# Reading an antibody interface on a cupin domain

The target, a Cupin type-2 domain-containing protein: MRVTRISQAEPFSPVGHEGVGPVRLQGGALTPTSDFTVALSHYLPGAEAQLAPQEAETVYVVLSGELTMSSEGTDEVLTALDSVHFTVGTLRTVTNTTTLPASMLVIRATS

The starting binder, an antibody Fv: VH: QITLKESGPTLVKPTQTLTLTCTFSGFSLSTKGVIVSWIRQPPGKALEWLASILASDYTYYNPSLKSRLTVTKDTSKNQVVLTMTNMDPVDTATYYCARWLTGAFDYWGQGTLVTVSS VL: DIQMTQSPSSLSTSVGDRVTITCRASQDISKMYAWYQQKPGKAPKLLIYDASKLQSGVASRFSGSGSGTDFTFTISSLQPEDVATYFCQQGTILPFTFGQGTKLEIK

Predicted structure:
Amino acid sequence: MRVTRISQAEPFSPVGHEGVGPVRLQGGALTPTSDFTVALSHYLPGAEAQLAPQEAETVYVVLSGELTMSSEGTDEVLTALDSVHFTVGTLRTVTNTTTLPASMLVIRATS
Amino acid sequence: QITLKESGPTLVKPTQTLTLTCTFSGFSLSTKGVIVSWIRQPPGKALEWLASILASDYTYYNPSLKSRLTVTKDTSKNQVVLTMTNMDPVDTATYYCARWLTGAFDYWGQGTLVTVSS
Amino acid sequence: DIQMTQSPSSLSTSVGDRVTITCRASQDISKMYAWYQQKPGKAPKLLIYDASKLQSGVASRFSGSGSGTDFTFTISSLQPEDVATYFCQQGTILPFTFGQGTKLEIK
């Protein structure tokens, strides 16, 4: 059993993210995993994950606030406990178009 | 300074397999969100996207050509390789490799003209 | 496949004139698209990305706008070095597709 305390979670800086503050919860160097990783991403008002491919199968779970997910010409607005699944290679954006902060979990396959 | 360069044969006979190599510098294929792509342009015609490869080795292919295309990479050599089978004279084109980032191809190689003729 | 249709196919105008080229997508692609310049015998050069953002090192006389299906590229004051073919491209929905191009000439 390996616990990550949120106060000690390590931040990282993914390319193509503006106003987004992600931290590693599981699957980093301190908490190696075999099949998936988990990150917590904070989205400031106006924040964006720019158009990019999902490098592996991915699930987002919104924890608070409101986030707009865009893929294949379709927009979906997600709020607390809503989730979305992406197959590998799916192109997507994530935006916070509101005046309030939002947060979500990012669960990603390791290969 | 980001550069890409295509290399390979400039003349191929019908039915043969074309193999082209893209060698690049100034960025890494291990960087997530960066895609290296192959795009061709027949003389006097529009650009046609062929294939792309991700940091994770996932590949995209143009559905109209998928059965003929293979893309592989060697991250340690900064190389991406395109293989295209059963070449035909209509495949005569300038072949480019290009870097895709955030929806656009921001850096292009100079291109290599491949002629398919007996 | 998303068809990108440019208008006009060719254009001849004078130095200092405002140039407008349009591109229409066959379905709504929101905004993730680009404009390129290509001179004879050369690779395309990215000018505009994400519908309206100017690529680094590109002159400010170039601009882009639009969303959904209708997109516009503008040169505010044509210069002699702008003689080229211009293409739109969508990068939202695979396969990535390009417009057929607009050949721009100076009278």

The site lies mostly on strands. Target residues L51, P53 and L91 offer nonpolar surface, G89 exposes its backbone, and E48, E55 and E72 add negative charge. Binder residues carry H: or L: for the heavy or light chain, while target residues have no prefix. Numbering is sequential along each chain, without an antibody numbering scheme.

All structures and binding outcomes here are computed predictions, not measurements. Each design is built from and compared with the baseline, the best design so far.

## The heavy-chain loops

I'd call W to L at position H:100 a predicted loss for binding. In CDR-H3, the tryptophan rests against L51, A52, P53 and L91. Leucine keeps no steady contact, and the binder shifts pose. The broad ring probably spans a surface that leucine cannot cover.

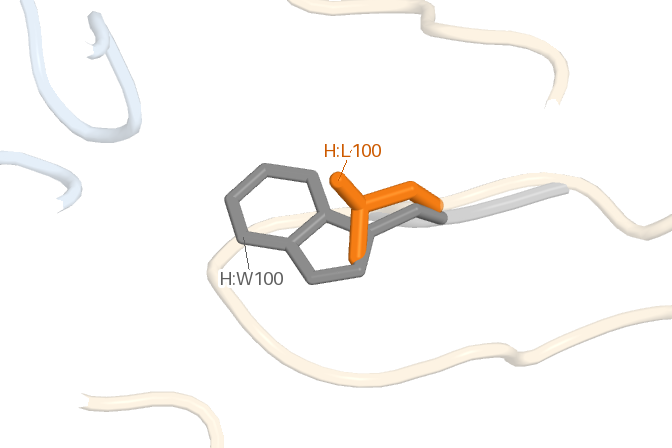
W to L at position H:100, with the old binder laid onto the new pose, the old side chain gray and the new orange; target residues, blue in close-ups, are too distant to draw here. Only one of the repeated predictions is pictured each time, with dashes for its possible hydrogen bonds; the discussion ignores those that don't recur across predictions.

The binder carrying L to F at position H:54 is predicted to fall far below the baseline. This CDR-H2 leucine touches P53 and E55, whereas the variant cannot be placed reliably. The ring may be too bulky for the space.

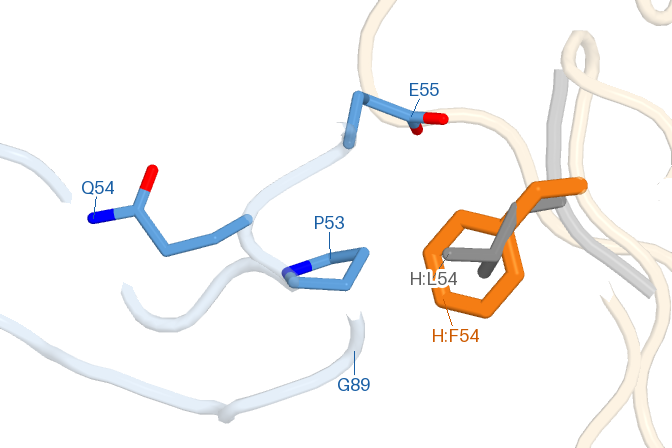
L to F at position H:54, laid onto the earlier pose, with P53, Q54, E55 and G89.

A quick look at Y to R at position H:60: it seems to hurt predicted binding badly. The CDR-H2 tyrosine lies against G89 and hydrogen-bonds to its backbone. With arginine, no dependable pose emerges. A flat ring plausibly suits the exposed backbone of a glycine.

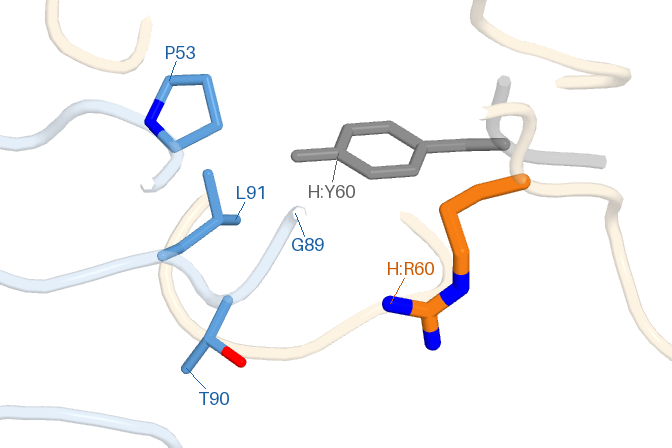
Y to R at position H:60, with P53, G89, T90 and L91.

Calculations indicate that T to L at position H:102, with G to A at position H:103, strongly disfavors complex formation. The pose changes: in CDR-H3, H:102 leaves Q50 for V88, and H:103 grazes P53 instead of L51. Either substitution could be responsible.

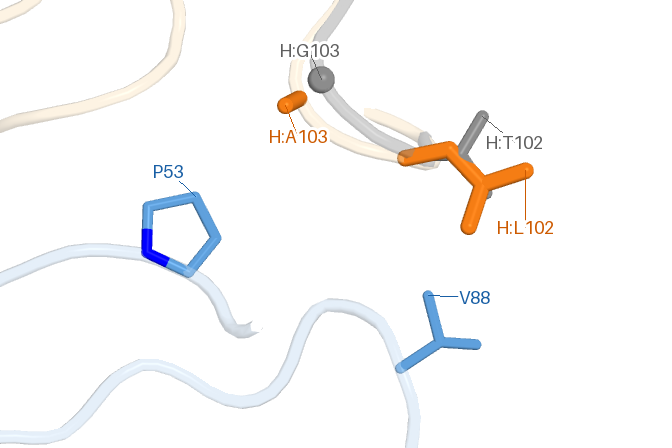
T to L at position H:102 and G to A at position H:103, with P53 and V88, the old binder laid onto the new pose.

## Around L51 and P53

Consider M to Y at position L:32. The predicted call is enhanced binding. In CDR-L1, methionine simply leans on L51. Tyrosine keeps that contact, reaches T93, and hydrogen-bonds to E48 and the L51 backbone, so a ring with a polar tip appears to suit this mixed surface. L:K31 also gains a salt bridge to E48, although H:K32, H:L54 and H:S56 give up contacts with E55. This design becomes the baseline.

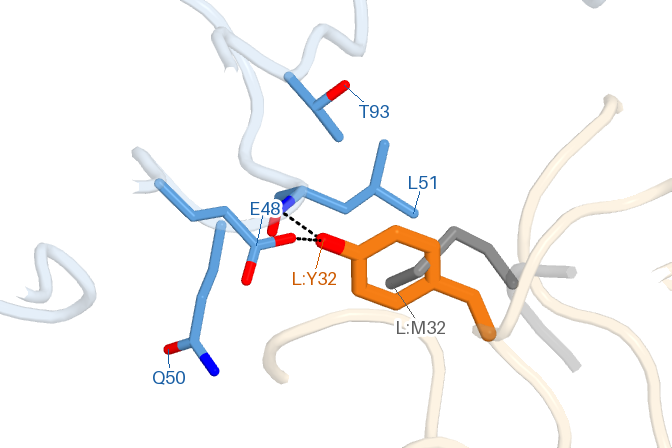
M to Y at position L:32, with E48, Q50, L51 and T93.

It would seem that G to M at position H:33, with G to W at position L:91, leaves predicted affinity far lower. The backbone of H:G33 in CDR-H1 hydrogen-bonds to E55, while L:G91 in CDR-L3 just brushes L51. The variant has no trustworthy pose, perhaps because one or both positions lack room for a large side chain.

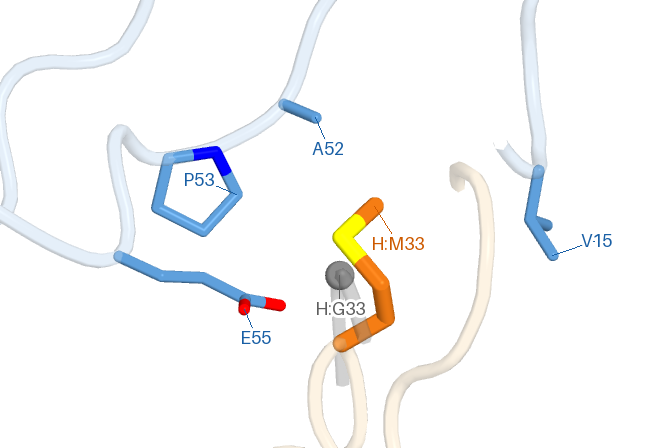
G to M at position H:33, with V15, A52, P53 and E55.

I'd call W to M at position H:100, with L to T at position L:94, a loss for modelled binding. Methionine lets go of L51, P53 and L91, and the CDR-L3 threonine scarcely reaches L91, which leucine contacts. New hydrogen bonds from H:S56 to E55 do not compensate. The result fits a need for a broad ring at H:100.

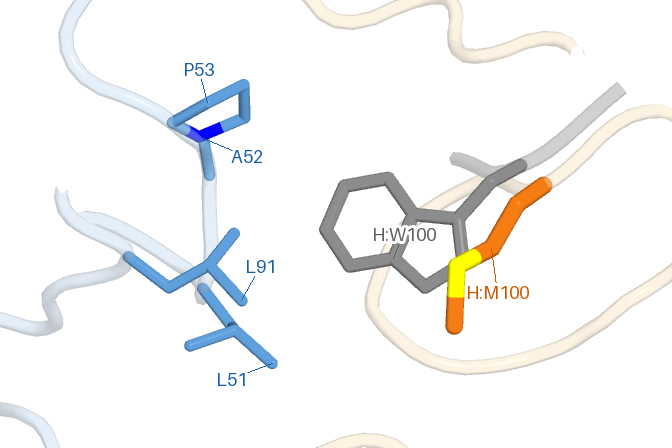
W to M at position H:100, with L51, A52, P53 and L91.

The binder carrying I to V at position H:35 and Y to V at position L:32 is expected to underperform the baseline greatly. In CDR-H1, the shorter H:V35 nearly loses P53. L:V32 still meets L51, but lacks tyrosine's hydrogen bonds and its reach to T93. Both may contribute.

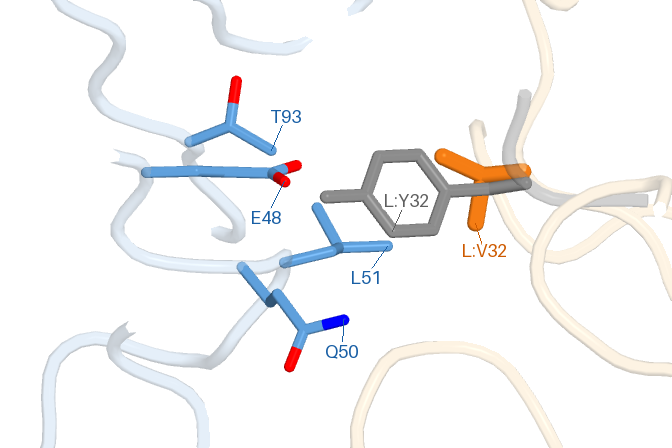
Y to V at position L:32, with E48, Q50, L51 and T93.

In brief, V to G at position H:34, with Y to S at position H:60, seems to harm predicted binding severely. H:34 makes no steady contact either way, while serine loses the G89 hydrogen bond and most of the packing. The heavy chain gains contacts with V15 and E55, but CDR-L1 loses its polar links to E48 and L51, suggesting that effects spread across the interface.

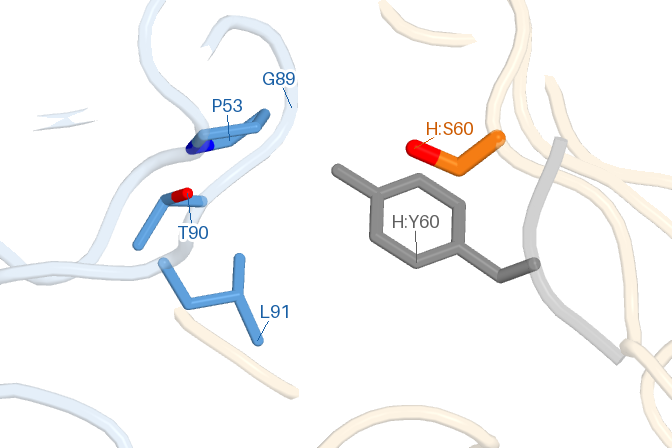
Y to S at position H:60, with P53, G89, T90 and L91.

Calculations indicate that L to V at position H:54, with Y to Q at position L:32, weighs heavily against complex formation. In the baseline, these positions cover P53 and engage E48, L51 and T93, respectively. The variant's placement is too uncertain for contacts to explain the result.

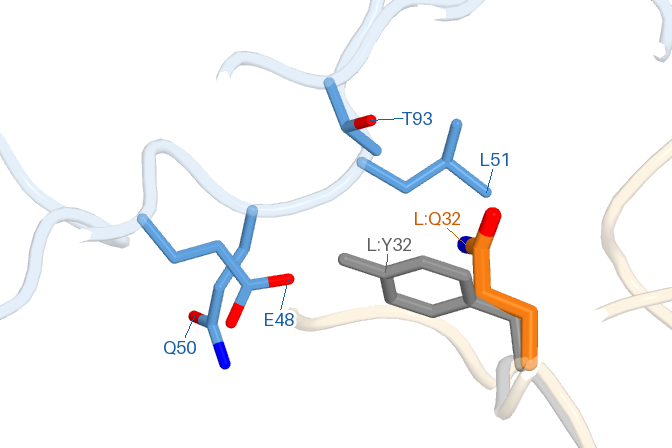
Y to Q at position L:32, laid onto the earlier pose, with E48, Q50, L51 and T93.

Take G to R at position H:33, with F to Y at position L:96. The predicted call is sharply reduced binding. The glycine backbone bonds to E55, and the CDR-L3 phenylalanine sits against L91. No reliable pose remains. Crowding at H:33 would fit both arginine and methionine, but neither is tested alone.

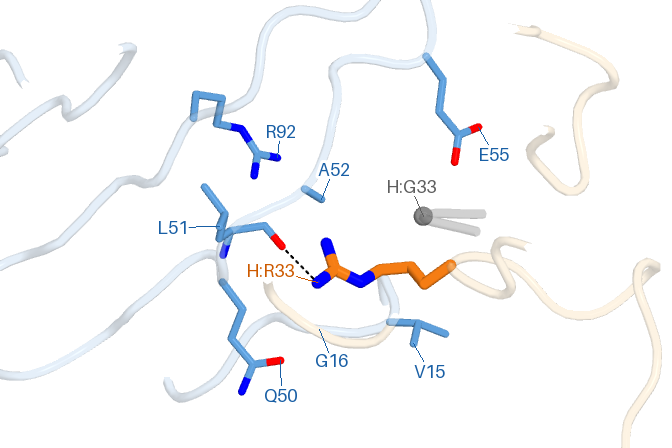
G to R at position H:33, with V15, G16, Q50, L51, A52, E55 and R92.

## The polar rim

It would seem that Y to W at position H:58, with D to E at position L:50, leaves predicted affinity about where it is. Either CDR-H2 ring covers V88 and G89. In CDR-L2, the longer glutamate turns a faint contact with Q50 into a hydrogen bond but approaches the like-charged E48. These effects may cancel, and the baseline stays.

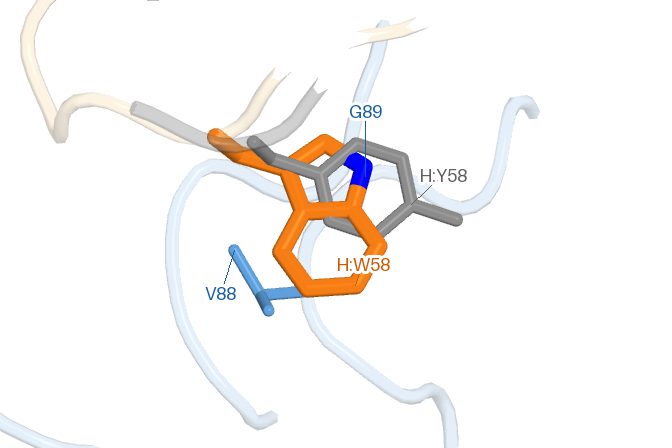
Y to W at position H:58, with V88 and G89.

I'd call Y to F at position L:32, with I to L at position L:93, a large predicted loss. Phenylalanine lacks the hydroxyl that lets tyrosine's side chain hydrogen-bond, and leucine reshapes a CDR-L3 residue lying against E72 and G73. Without a credible pose, the cause remains open.

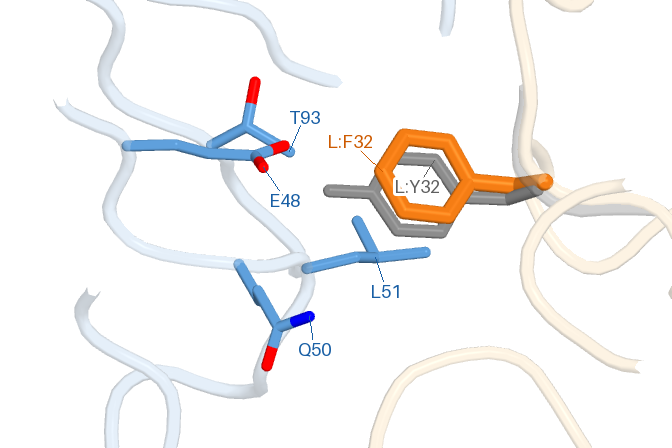
Y to F at position L:32, laid onto the earlier pose, with E48, Q50, L51 and T93.

The binder carrying K to E at position H:32 and L to T at position L:94 is predicted to outperform the baseline. The CDR-H1 lysine sits near the likewise positive R108, whereas glutamate touches V15 and hydrogen-bonds to its backbone. Threonine again loosens the L91 contact. Relief of repulsion is a plausible reason, though neither substitution is isolated. Both are carried forward.

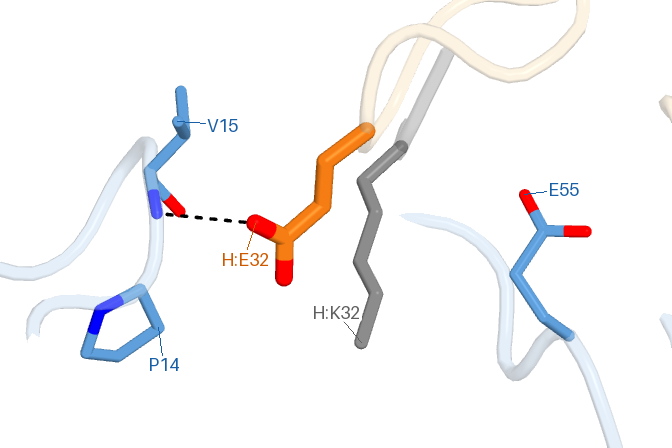
K to E at position H:32, with P14, V15 and E55.

A quick look at I to L at position H:35, with T to R at position H:102: the pair seems to help predicted binding. The positions keep their partners, P53 and Q50 respectively, so local contacts do not explain the gain. Elsewhere, backbone hydrogen bonds form from H:G33 to E55 and L:T94 to E72, and H:Y60 reaches L91. H:E32 loses its V15 hydrogen bond, and H:W100 loses A52. Both substitutions join the baseline.

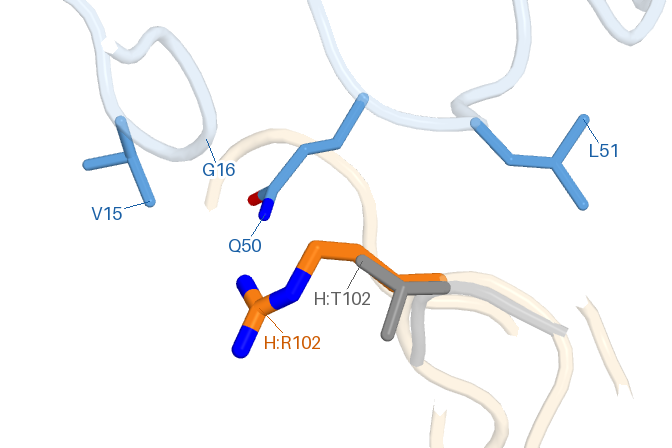
T to R at position H:102, with V15, G16, Q50 and L51.

Calculations indicate that Y to E at position H:58 is roughly neutral toward complex formation. Glutamate meets V88 and G89 as tyrosine and tryptophan do, suggesting that this contact needs no ring. The baseline keeps tyrosine.

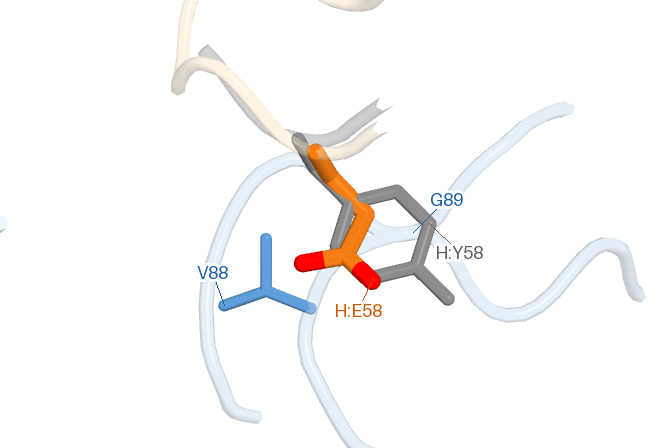
Y to E at position H:58, with V88 and G89.

## CDR-L1 beside E48

Consider Y to I at position L:32, with I to L at position L:93. The predicted call is reduced binding. L:I32 keeps only the packing against L51, and L:L93 holds E72 but loses G73. L:T94 also releases E72, while L:D50 gains a hydrogen bond to Q50. Weakening at both E48 and E72 may explain the decline.

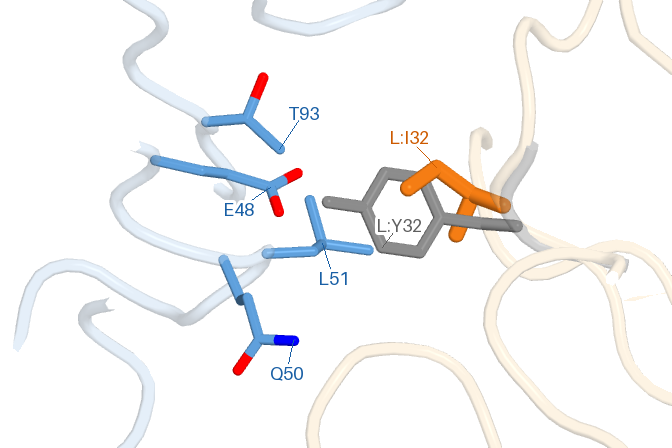
Y to I at position L:32, with E48, Q50, L51 and T93.

It would seem that L to T at position H:35, with Y to F at position L:32, leaves computed affinity much lower. Threonine hardly reaches P53, and phenylalanine covers L51 and T93 without tyrosine's hydrogen bonds. H:E32 gains a salt bridge to R108 and H:S56 bonds to E55, but H:G33, H:Y60 and L:I93 lose contacts. The missing hydroxyl and the poorer cover of P53 may both matter.

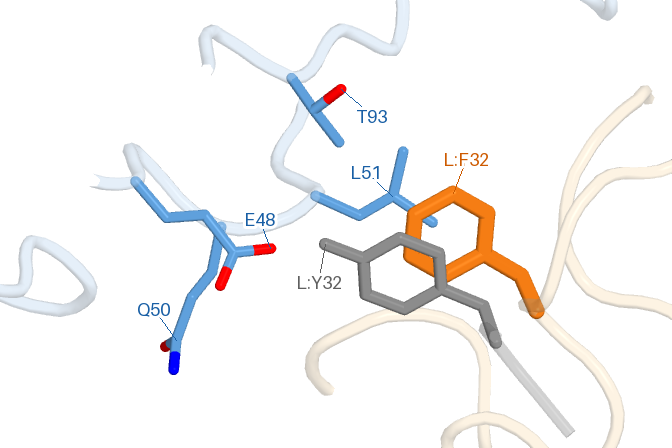
Y to F at position L:32, with E48, Q50, L51 and T93.

## The whole interface

The best design carries H:E32, H:L35, H:R102, L:Y32 and L:T94. It is predicted to bind far better than the start, with a confidently modelled interface.

Its sequence: VH: QITLKESGPTLVKPTQTLTLTCTFSGFSLSTEGVLVSWIRQPPGKALEWLASILASDYTYYNPSLKSRLTVTKDTSKNQVVLTMTNMDPVDTATYYCARWLRGAFDYWGQGTLVTVSS VL: DIQMTQSPSSLSTSVGDRVTITCRASQDISKYYAWYQQKPGKAPKLLIYDASKLQSGVASRFSGSGSGTDFTFTISSLQPEDVATYFCQQGTITPFTFGQGTKLEIK

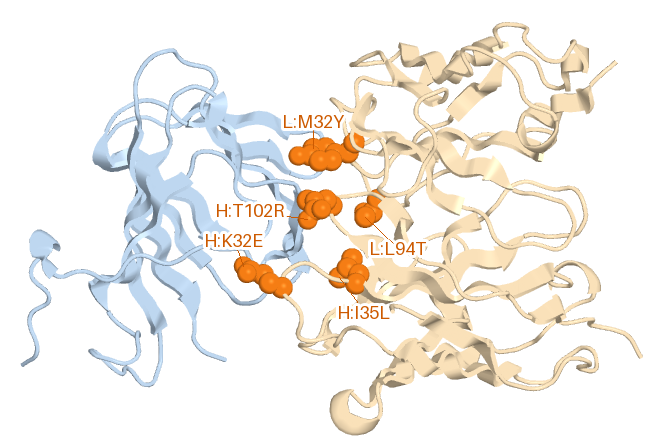
The final complex, with the target pale blue, the binder pale orange, and side chains differing from the start as orange spheres.

The predictions favor tryptophan at H:100 across L51, P53 and L91, tyrosine at H:60 against G89, and tyrosine at L:32 linking E48 to L51. Leucines at H:35 and H:54 cover P53, with L:F96 beside L91 and L:I93 beside E72 and G73. At the acidic rim, the favored design pairs L:K31 with E48, L:K53 with E18, L:T94 with E72, and the H:G33 backbone with E55. H:58 tolerates varied chemistry.

The predictions argue against removing the rings at H:60 and H:100 or placing phenylalanine at H:54. More tentatively, because the evidence comes from paired substitutions, they discourage shrinking H:35, dropping the hydroxyl at L:32, and enlarging the glycines at H:33, H:103 and L:91.